The binder covers a mixed surface on a DUF1963 domain-containing protein from Achromobacter. At one end lies a helix rich in aromatic and aliphatic side chains. From there the surface runs across strands and loops, where charged groups sit among methionine and tryptophan side chains.

Target sequence: METQELGANAAGGPDGEPFNLRASSYFLLQAEHCCTACGQASRVYALAVPPGHESTEADLDLDDIDADSPGLDAQAFRDWLFSPARWQAIDGPAMISSIRALSPSVAHALRALAPRFRPNPERGGQWSNFCEHCDAPIWDGALFPTPGQAFCPRDAEAASHIAARPVDAPFEAYFGMCWTDSYRNKWPLFSRMGYDCAEDE

Starting minibinder: SRREYRDRVIELARDLIRELEGGFPLPPPVDRYRRRLILKLEDYIEFIPYMDEPEEFKRDFVEKAEEAIEKLKEFG

Folding the sequences together gives this model.
């Protein structure tokens, strides 16, 4: 119950919404990861969304409130927090991790496309990869943040080995971490999906 | 050193979580935002040790979390 209580609380978005991200389409990514429990290469999966996706979790950033208000105060913050317009369109792409919820239609599609990517009861229902050989859970921290990891290819050649399946269907999720084009080590992967990244010039 | 910054950022994020869990009262919709902030901090702690540029991310993230906590107290 303790771990699932966190998962239930994660569904408490603004006005009780279960999701903090929505998009008109998404990519299902597939890569290989060397399982630390059994040493064998296992397929692993990730989800990405295009530029123009909407989020209520543009991080802990209150800059949008400051830009729209003559100065942040308690009443302006309260008005913003309860506003139906809290959904903000994001110009760049994102790959997501620490996924606490997926809409039923997305979850149904993944049952066929990525059966080893599923809710993990030991992490409160957070969606996790499981090794296809030993069924050990594979932590997102082993997949996303460090150059050379499955979803952090160092260059375009490494990114070319990641399968990227576009899915032209609505996407809704509750995520904990996103990896945007502000992370330069993600540019080869976003370019592989055909997304233009912000130039650093 | 980057390891020293990572350790300090993790400890600060844990201190922020303890302050948020300290139970200052909030109206239910604002309290849902407090719970989301705790979840973000917990996710942040899990990833900091593995991130390439934690010092820049730490400054932006922690300062915004501290500001959000101070704003939340204004509703109590």
């Amino acid at each position: 119950m303790e771990t699932q209580e966190l998962g239930a609380n994660a569904a408490g978005g603004p006005d009780g919404e279960p999701f903090n991200l929505r998009a008109s389409s998404y990519f299902l990514l597939q890569a290989e990861h060397c399982c630390t429990a059994c040493g064998q290469a296992s397929r692993v999966y990730a989800l990405a969304v295009p530029p123009g996706h909407e989020s209520t979790e543009a991080d802990l950033d209150l800059d949008d409130i400051d830009a729209d208000s003559p100065g942040l105060d308690a009443q302006a913050f309260r008005d913003w927090l309860f506003s139906p317009a809290r959904w903000q369109a994001i110009d760049g792409p994102a790959m997501i991790s620490s996924i606490r919820a997926l809409s039923p239609s997305v979850a149904h599609a993944l049952r066929a496309l990525a059966p080893r990517f599923r809710p993990n009861p030991e992490r409160g229902g957070q969606w996790s990869n499981f090794c296809e050989h030993c069924d050990a859970p594979i932590w997102d921290g082993a997949l996303f943040p460090t150059p050379g990891q499955a979803f952090c290819p160092r260059d375009a050649e490494a990114a070319s080995h990641i399968a990227a399946r576009p899915v032209d269907a609505p996407f809704e999720a509750y995520f904990g971490m996103c990896w945007t084009d502000s992370y330069r080590n993600k540019w080869p992967l976003f370019s592989r999906m055909g997304y233009d990244c912000a130039e650093d010039e | 050193s980057r390891r020293e910054y990572r350790d300090r950022v993790i400890e600060l994020a844990r201190d922020l979580i303890r302050e948020l869990e300290g139970g200052f009262p909030l109206p239910p919709p604002v309290d849902r935002y407090r719970r989301r902030l705790i979840l973000k901090l917990e996710d942040y702690i899990e990833f900091i040790p593995y991130m390439d540029e934690p010092e820049e991310f730490k400054r932006d993230f922690v300062e915004k979390a501290e500001e959000a906590i101070e704003k939340l107290k204004e509703f109590g």

The structures here are computed, and each outcome comes from comparing predicted interfaces, so nothing is measured.

The binder has three helices, and at the start helix 2 makes most of the contacts. Its P29 and Y33 rest on the target helix carrying F77, L81 and F82, while its K40, D43 and E46 pair with target E57, R100 and R123. Helix 3 touches target L60 to L62, F77 and R78. Each round mutates the template, the best design so far, and all mutations are in the binder.

## Round 1: R32Q and F47E

The R32Q and F47E variant is built from the starting design, and is predicted to bind neither more strongly nor more weakly. Position 32 only grazes the target with either side chain. Binder F47, in helix 2, lies against target D140, G141, P145, M177 and W179, whereas glutamate keeps just M177. The binder adopts a different pose, which may explain why losing the ring costs so little. The template stays.

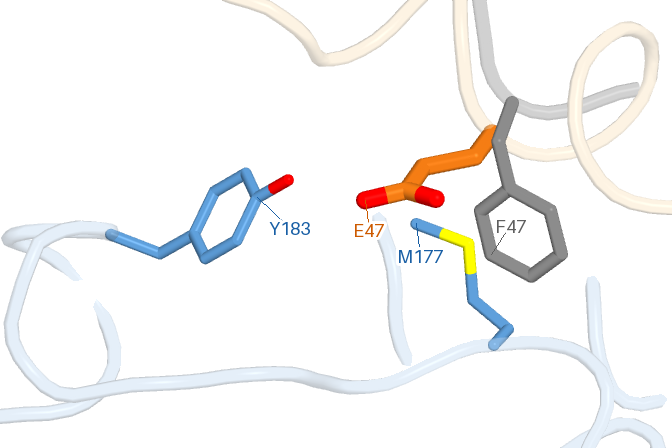
F47E near target M177 and Y183, with the old binder overlaid on the new pose, the old side chain gray, the new one orange and target residues blue. Only one of the repeated predictions is pictured each time, with dashes for its possible hydrogen bonds; the text counts only contacts that most of the models share.

## Round 2: L39I and F75L

As a result of L39I and F75L, predicted affinity is neither gained nor lost. In helix 2, isoleucine leans on target R100 just as leucine does. In helix 3, L75 keeps target F77 and trades R78 for A74. Both swaps preserve hydrophobic character, which probably makes them easy to accommodate. Neither is kept.

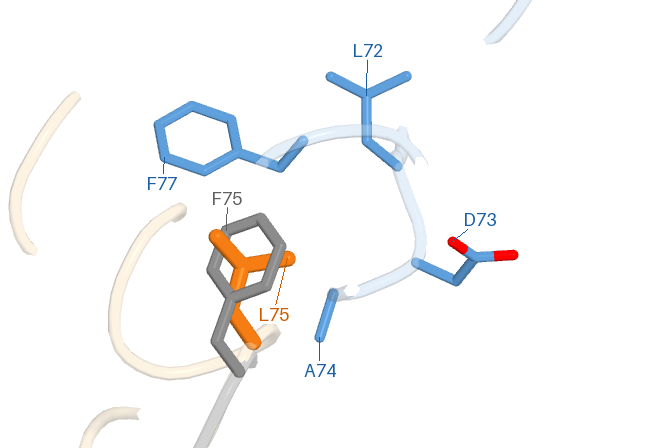
F75L near target A74 and F77, with the old binder overlaid on the new pose.

## Round 3: E46L and F47E

With E46L and F47E, the binder is expected to bind less strongly, and it has no reliable pose. Binder E46 normally forms a salt bridge with target R123 and rests on W139. Leucine cannot pair with arginine, and since F47E was tolerated in round 1, losing this charge is the likelier cause. The template is unchanged.

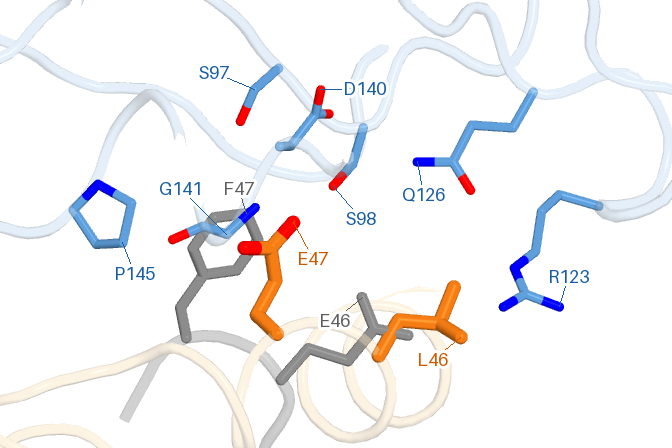
E46L and F47E near target R123, D140, G141 and P145.

## Round 4: P27M and F47K

The P27M and F47K variant loses predicted affinity, and its placement becomes uncertain. Binder P27 sits in a loop without steady target contact, though proline may stiffen the approach to helix 2. Lysine at 47 replaces a broad packing surface with a flexible, charged chain. Either could be responsible, and both are dropped.

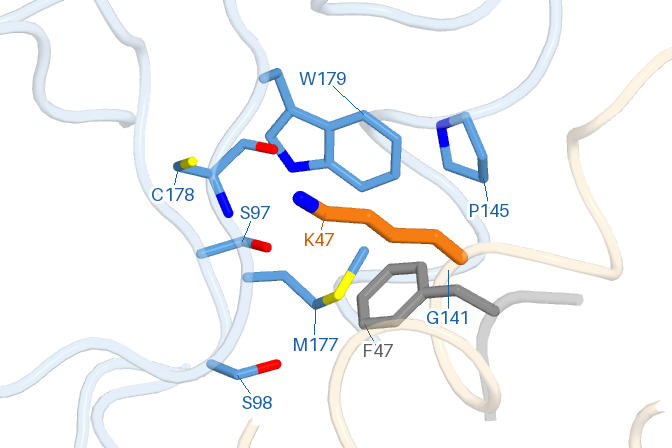
F47K near target P145, M177 and W179, with the variant overlaid on the earlier pose.

## Round 5: D15E and F75W

Built from the template, the D15E and F75W variant is predicted to be much the stronger binder. In helix 1, D15 has no steady contact, but the longer glutamate reaches target F77. Position 75 gives up target F77 and R78, with tryptophan finding no lasting partner.

The pose shifts: binder E19 forms a salt bridge with target R78 and binder R8 meets target L62, while binder L37, K40 and F61 leave target L60. Recruiting helix 1 plausibly explains the gain, though neither mutation can be credited alone. This becomes the template.

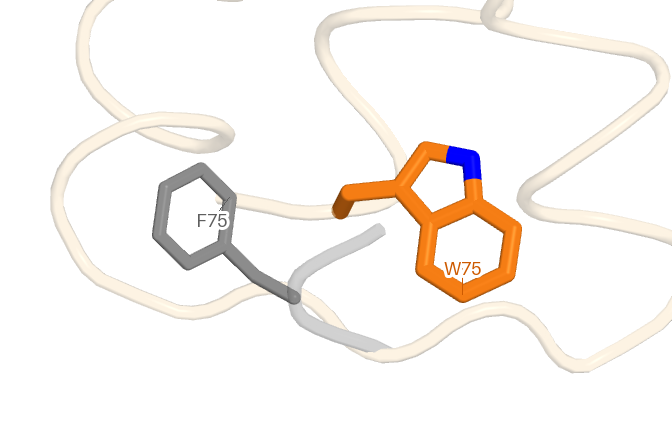
F75W with the old binder overlaid on the new pose and no target residue close enough to draw.

## Round 6: R3I and E4L

Following R3I and E4L, predicted affinity falls sharply and no dependable pose emerges. Near the start of helix 1, R3 has no steady partner and E4 lies close to the like charge of target D181. Removing that repulsion might seem helpful, so the contacts do not explain the loss. The template stands.

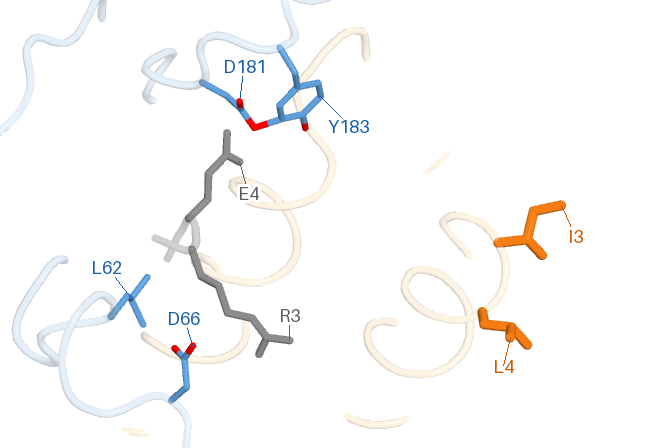
R3I and E4L near target L62, D66 and D181, with the variant overlaid on the earlier pose.

## Round 7: R8Y and R36I

If the template takes R8Y and R36I, it is expected to bind less strongly. Tyrosine at 8 keeps the contact with target L62. In helix 2, R36 makes a salt bridge with target D15 and a hydrogen bond to T56, while isoleucine merely brushes Y174 in a shifted pose. This site may prefer a side chain that can hydrogen-bond. Neither mutation is retained.

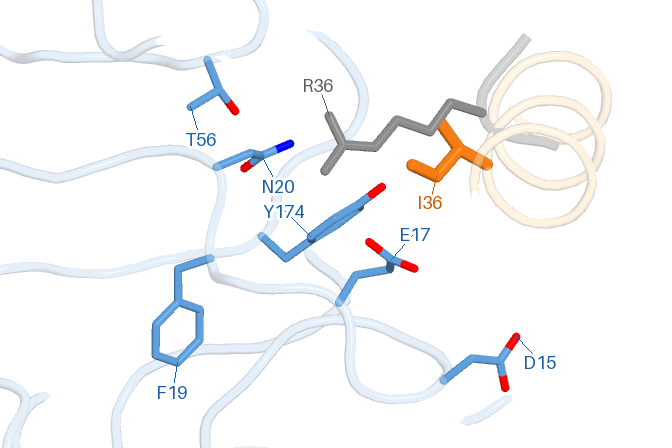
R36I near target D15, T56 and Y174.

## Round 8: L12E and E19D

The L12E and E19D variant loses a great deal of predicted affinity and cannot be placed with confidence. In the template, both helix 1 residues lie against target F77, and E19 also pairs with R78. The mutations put a charge beside an aromatic ring and shorten the reach to the arginine, and either could hurt. Both are discarded.

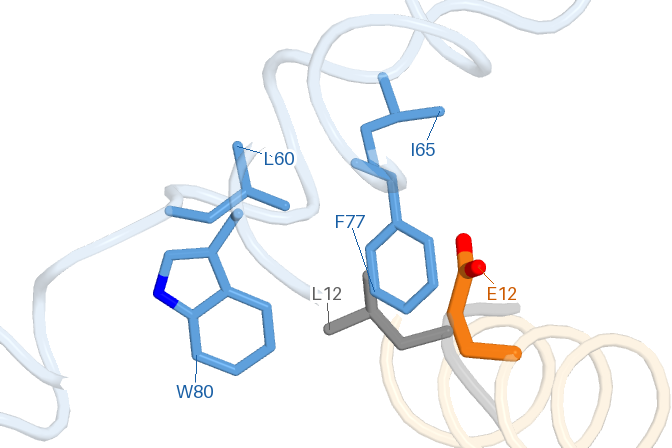
L12E near target L60, F77 and W80.

## Round 9: L12E and Y33F

Made from the same template, the L12E and Y33F variant is modelled as far the weaker binder. Glutamate at 12 hardly reaches target F77. Binder Y33 rests on target W80 and L81, but phenylalanine holds neither as the pose moves. L12E is common to two large losses, which suggests that this position needs a nonpolar side chain, although the tyrosine hydroxyl may matter too. The template stays.

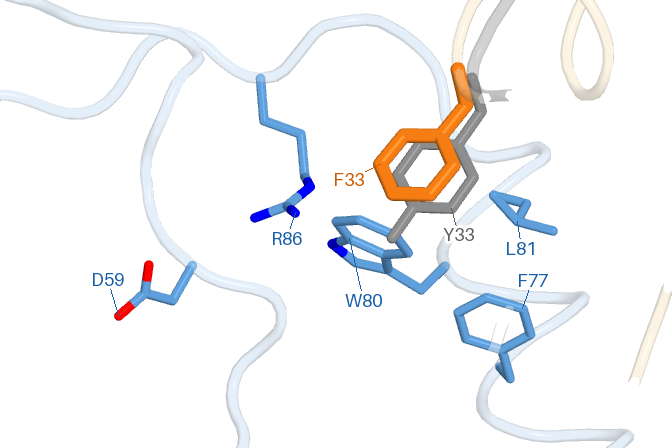
Y33F near target F77, W80, L81 and R86.

## Round 10: R36Q and L39D

Through R36Q and L39D, predicted affinity is gained. Position 36 gives up target D15 and T56, and glutamine settles against Y174. Position 39 leaves target P14, and aspartate forms a salt bridge with R100 and a hydrogen bond to Y174. The pose shifts, also bringing binder Y33 onto target F77. A carboxylate appears well suited to the neighbouring arginine and tyrosine, though the two mutations share the credit. Both enter the template.

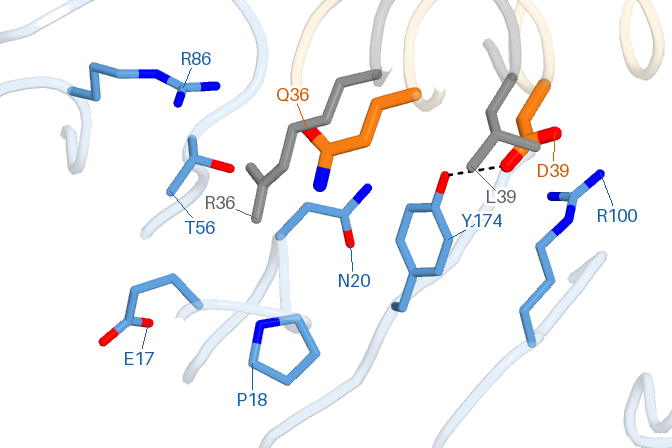
R36Q and L39D near target P18, R100 and Y174.

## Round 11: L16Q and V30K

Given L16Q and V30K, the binder is expected to bind much less strongly, with no trustworthy pose. Binder L16, in helix 1, covers target F77, and V30, in helix 2, covers F82. Burying an amide or a charge against these rings would cost favorable interactions with water, a likely reason for the loss. Neither is carried forward.

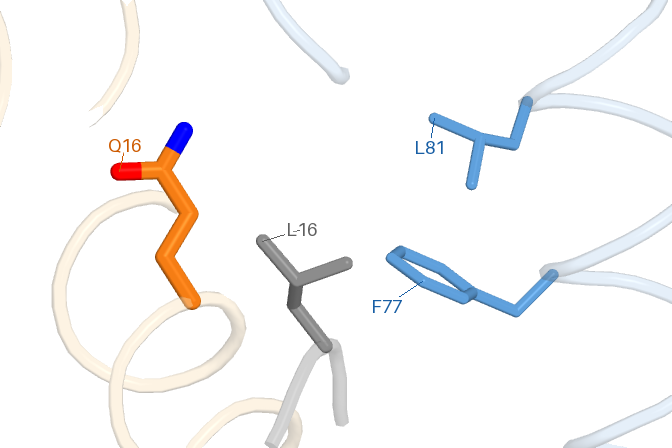
L16Q near target F77 and L81, with the variant overlaid on the earlier pose.

## Round 12: R3E and R6L

The R3E and R6L variant gains predicted affinity. Neither helix 1 position has steady target contact before or after, so any effect is presumably indirect, perhaps through helix stability or reduced positive charge. Elsewhere, binder Q36 gains a hydrogen bond to the backbone of target P18 and binder D39 packs against target Y174, while binder D52 leaves target P147. This is the new template.

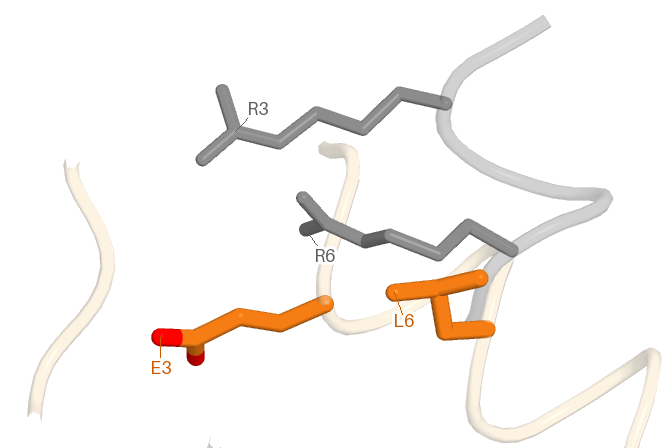
R3E and R6L with the old binder overlaid on the new pose and no target residue close enough to draw.

## Round 13: L12I and D39S

The L12I and D39S variant, built from that template, is predicted to be the weaker binder. Position 12 moves from target W80 to D59 and F77. Serine at 39 scarcely reaches target R100 and loses both the salt bridge and the hydrogen bond to Y174. The missing carboxylate is a plausible cause, but isoleucine's different shape could contribute. The template is unchanged.

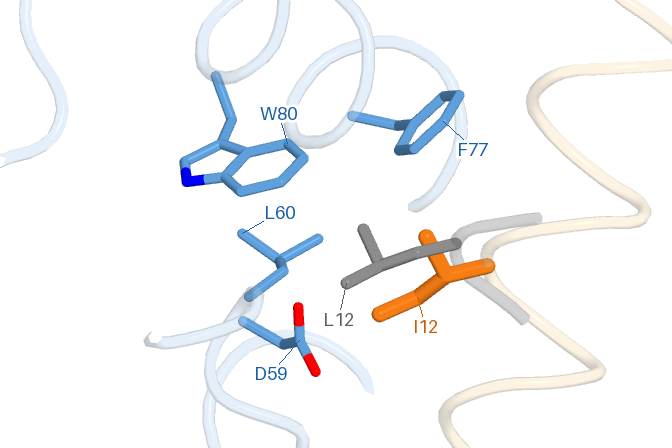
L12I near target D59, F77 and W80.

## Round 14: E19T and R35G

As a result of E19T and R35G, much of the predicted affinity is lost. Binder E19 lies along target A74 and F77 and pairs with R78, whereas the short, neutral threonine keeps none of this, and the pose shifts. Position 35 only skims target Y174 either way, but glycine may loosen helix 2. Both are dropped.

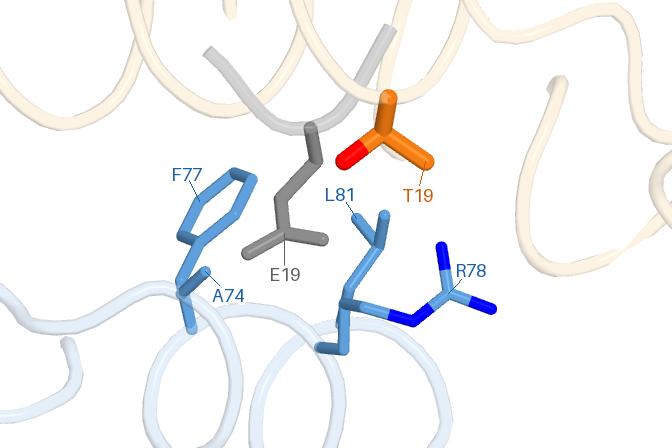
E19T near target A74, F77 and R78.

## Round 15: V30L and D43Y

If V30L and D43Y are introduced, the binder is expected to bind far less strongly, and its pose is unresolved. Binder V30 fits against target L81 and F82, where leucine may be too large. Binder D43 pairs with target R100 beside M177, and tyrosine removes that charge while adding bulk. The template stands.

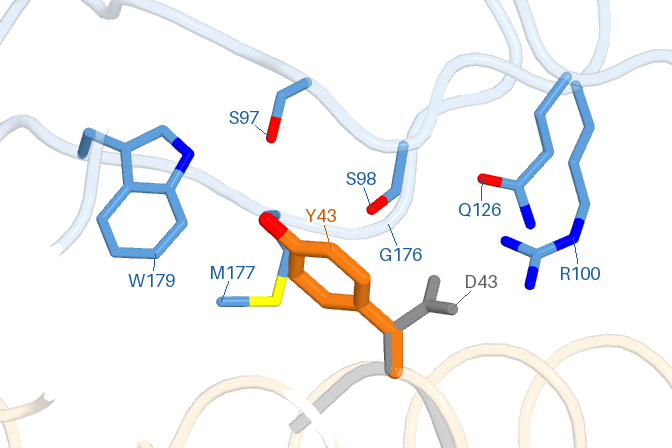
D43Y near target R100, G176 and M177, with the variant overlaid on the earlier pose.

## Round 16: K40A and D43E

The K40A and D43E variant suffers a large loss of predicted affinity. Binder K40 forms a salt bridge with target E57 and a hydrogen bond to the G176 backbone, and alanine can do neither. Glutamate at 43 keeps target R100 and M177 and adds hydrogen bonds to S98 and Q126. This points toward the lysine as the costly loss, without isolating it. Neither mutation is kept.

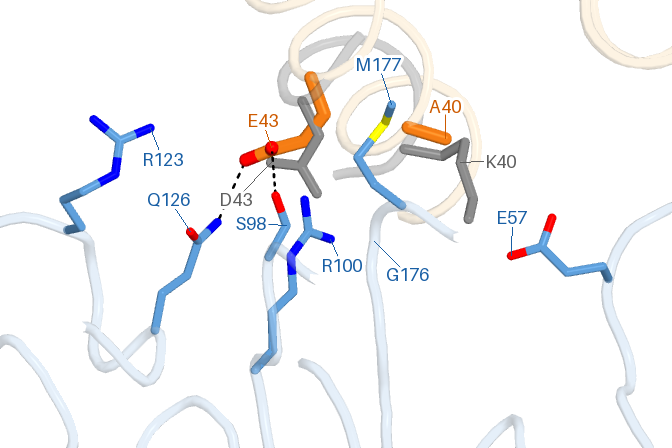
K40A and D43E near target E57, S98, R100, Q126 and G176.

## Round 17: E15D and D39L

The E15D and D39L variant restores two starting residues and is predicted to be a much weaker binder. The shorter aspartate at 15 loses target L72 and F77. Leucine at 39 still touches target R100, but without the salt bridge or the hydrogen bond to Y174. This fits the view that reach matters at 15 and charge at 39. The template stays.

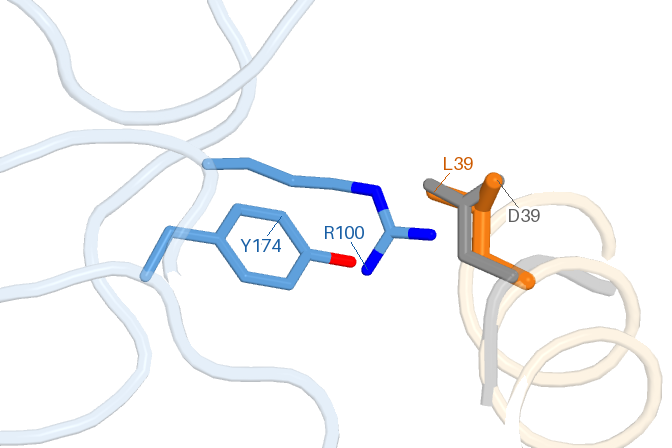
D39L near target R100 and Y174.

## Round 18: Q36L and E46D

With Q36L and E46D, predicted affinity drops steeply. Leucine at 36 loses the target P18 backbone and Y174, and only grazes L81 in a shifted pose. As with isoleucine earlier, a nonpolar side chain seems ill suited here. Aspartate at 46 keeps the salt bridge to target R123 but loses the hydrogen bond to W139, so length may count too. Both are discarded.

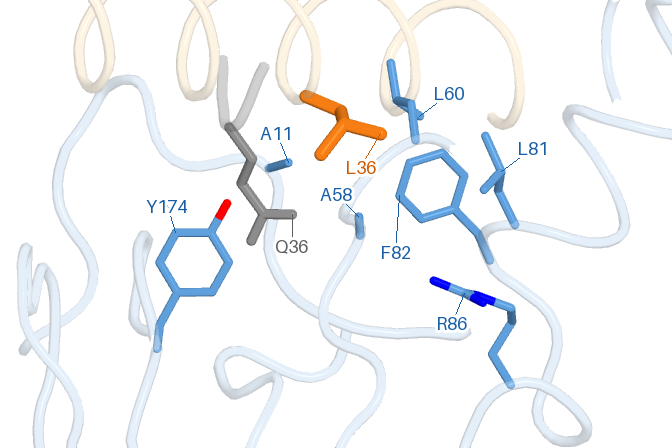
Q36L near target L81, R86 and Y174.

## What this target wants

The best design is the round 12 template, carrying R3E, R6L, D15E, R36Q, L39D and F75W. It is predicted to bind far more strongly than the start, with a confidently modelled interface built mainly from helices 1 and 2.

Final minibinder: SREEYLDRVIELARELIRELEGGFPLPPPVDRYRRQLIDKLEDYIEFIPYMDEPEEFKRDFVEKAEEAIEKLKEWG

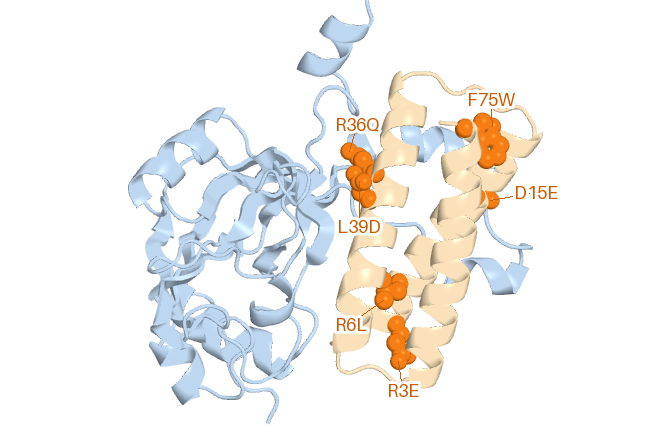
The final complex, with the target pale blue, the binder pale orange and the side chains that differ from the start as orange spheres.

Because mutations came in pairs, the preferences at single positions are inferences. Over the target helix from F77 to F82, the predictions favor a hydrophobic cover of binder L12, L16, P29, V30 and Y33. At its edge they favor long glutamates, with binder E15 reaching target F77 and binder E19 pairing with target R78.

Along helix 2 they favor matched polar groups: glutamine at 36 for the target P18 backbone, carboxylates at 39 and 43 for target R100, lysine at 40 for target E57, and glutamate at 46 for target R123 and W139. Binder F47, Y50 and M51 cover the patch around target W139, P145 and W179, although F47 proved replaceable in one alternative pose.

The predictions argue against polar or charged groups at binder positions 12, 16 and 30, shorter side chains at 15 and 19, aliphatic residues at 36, and removing the charges at 39, 40, 43 or 46.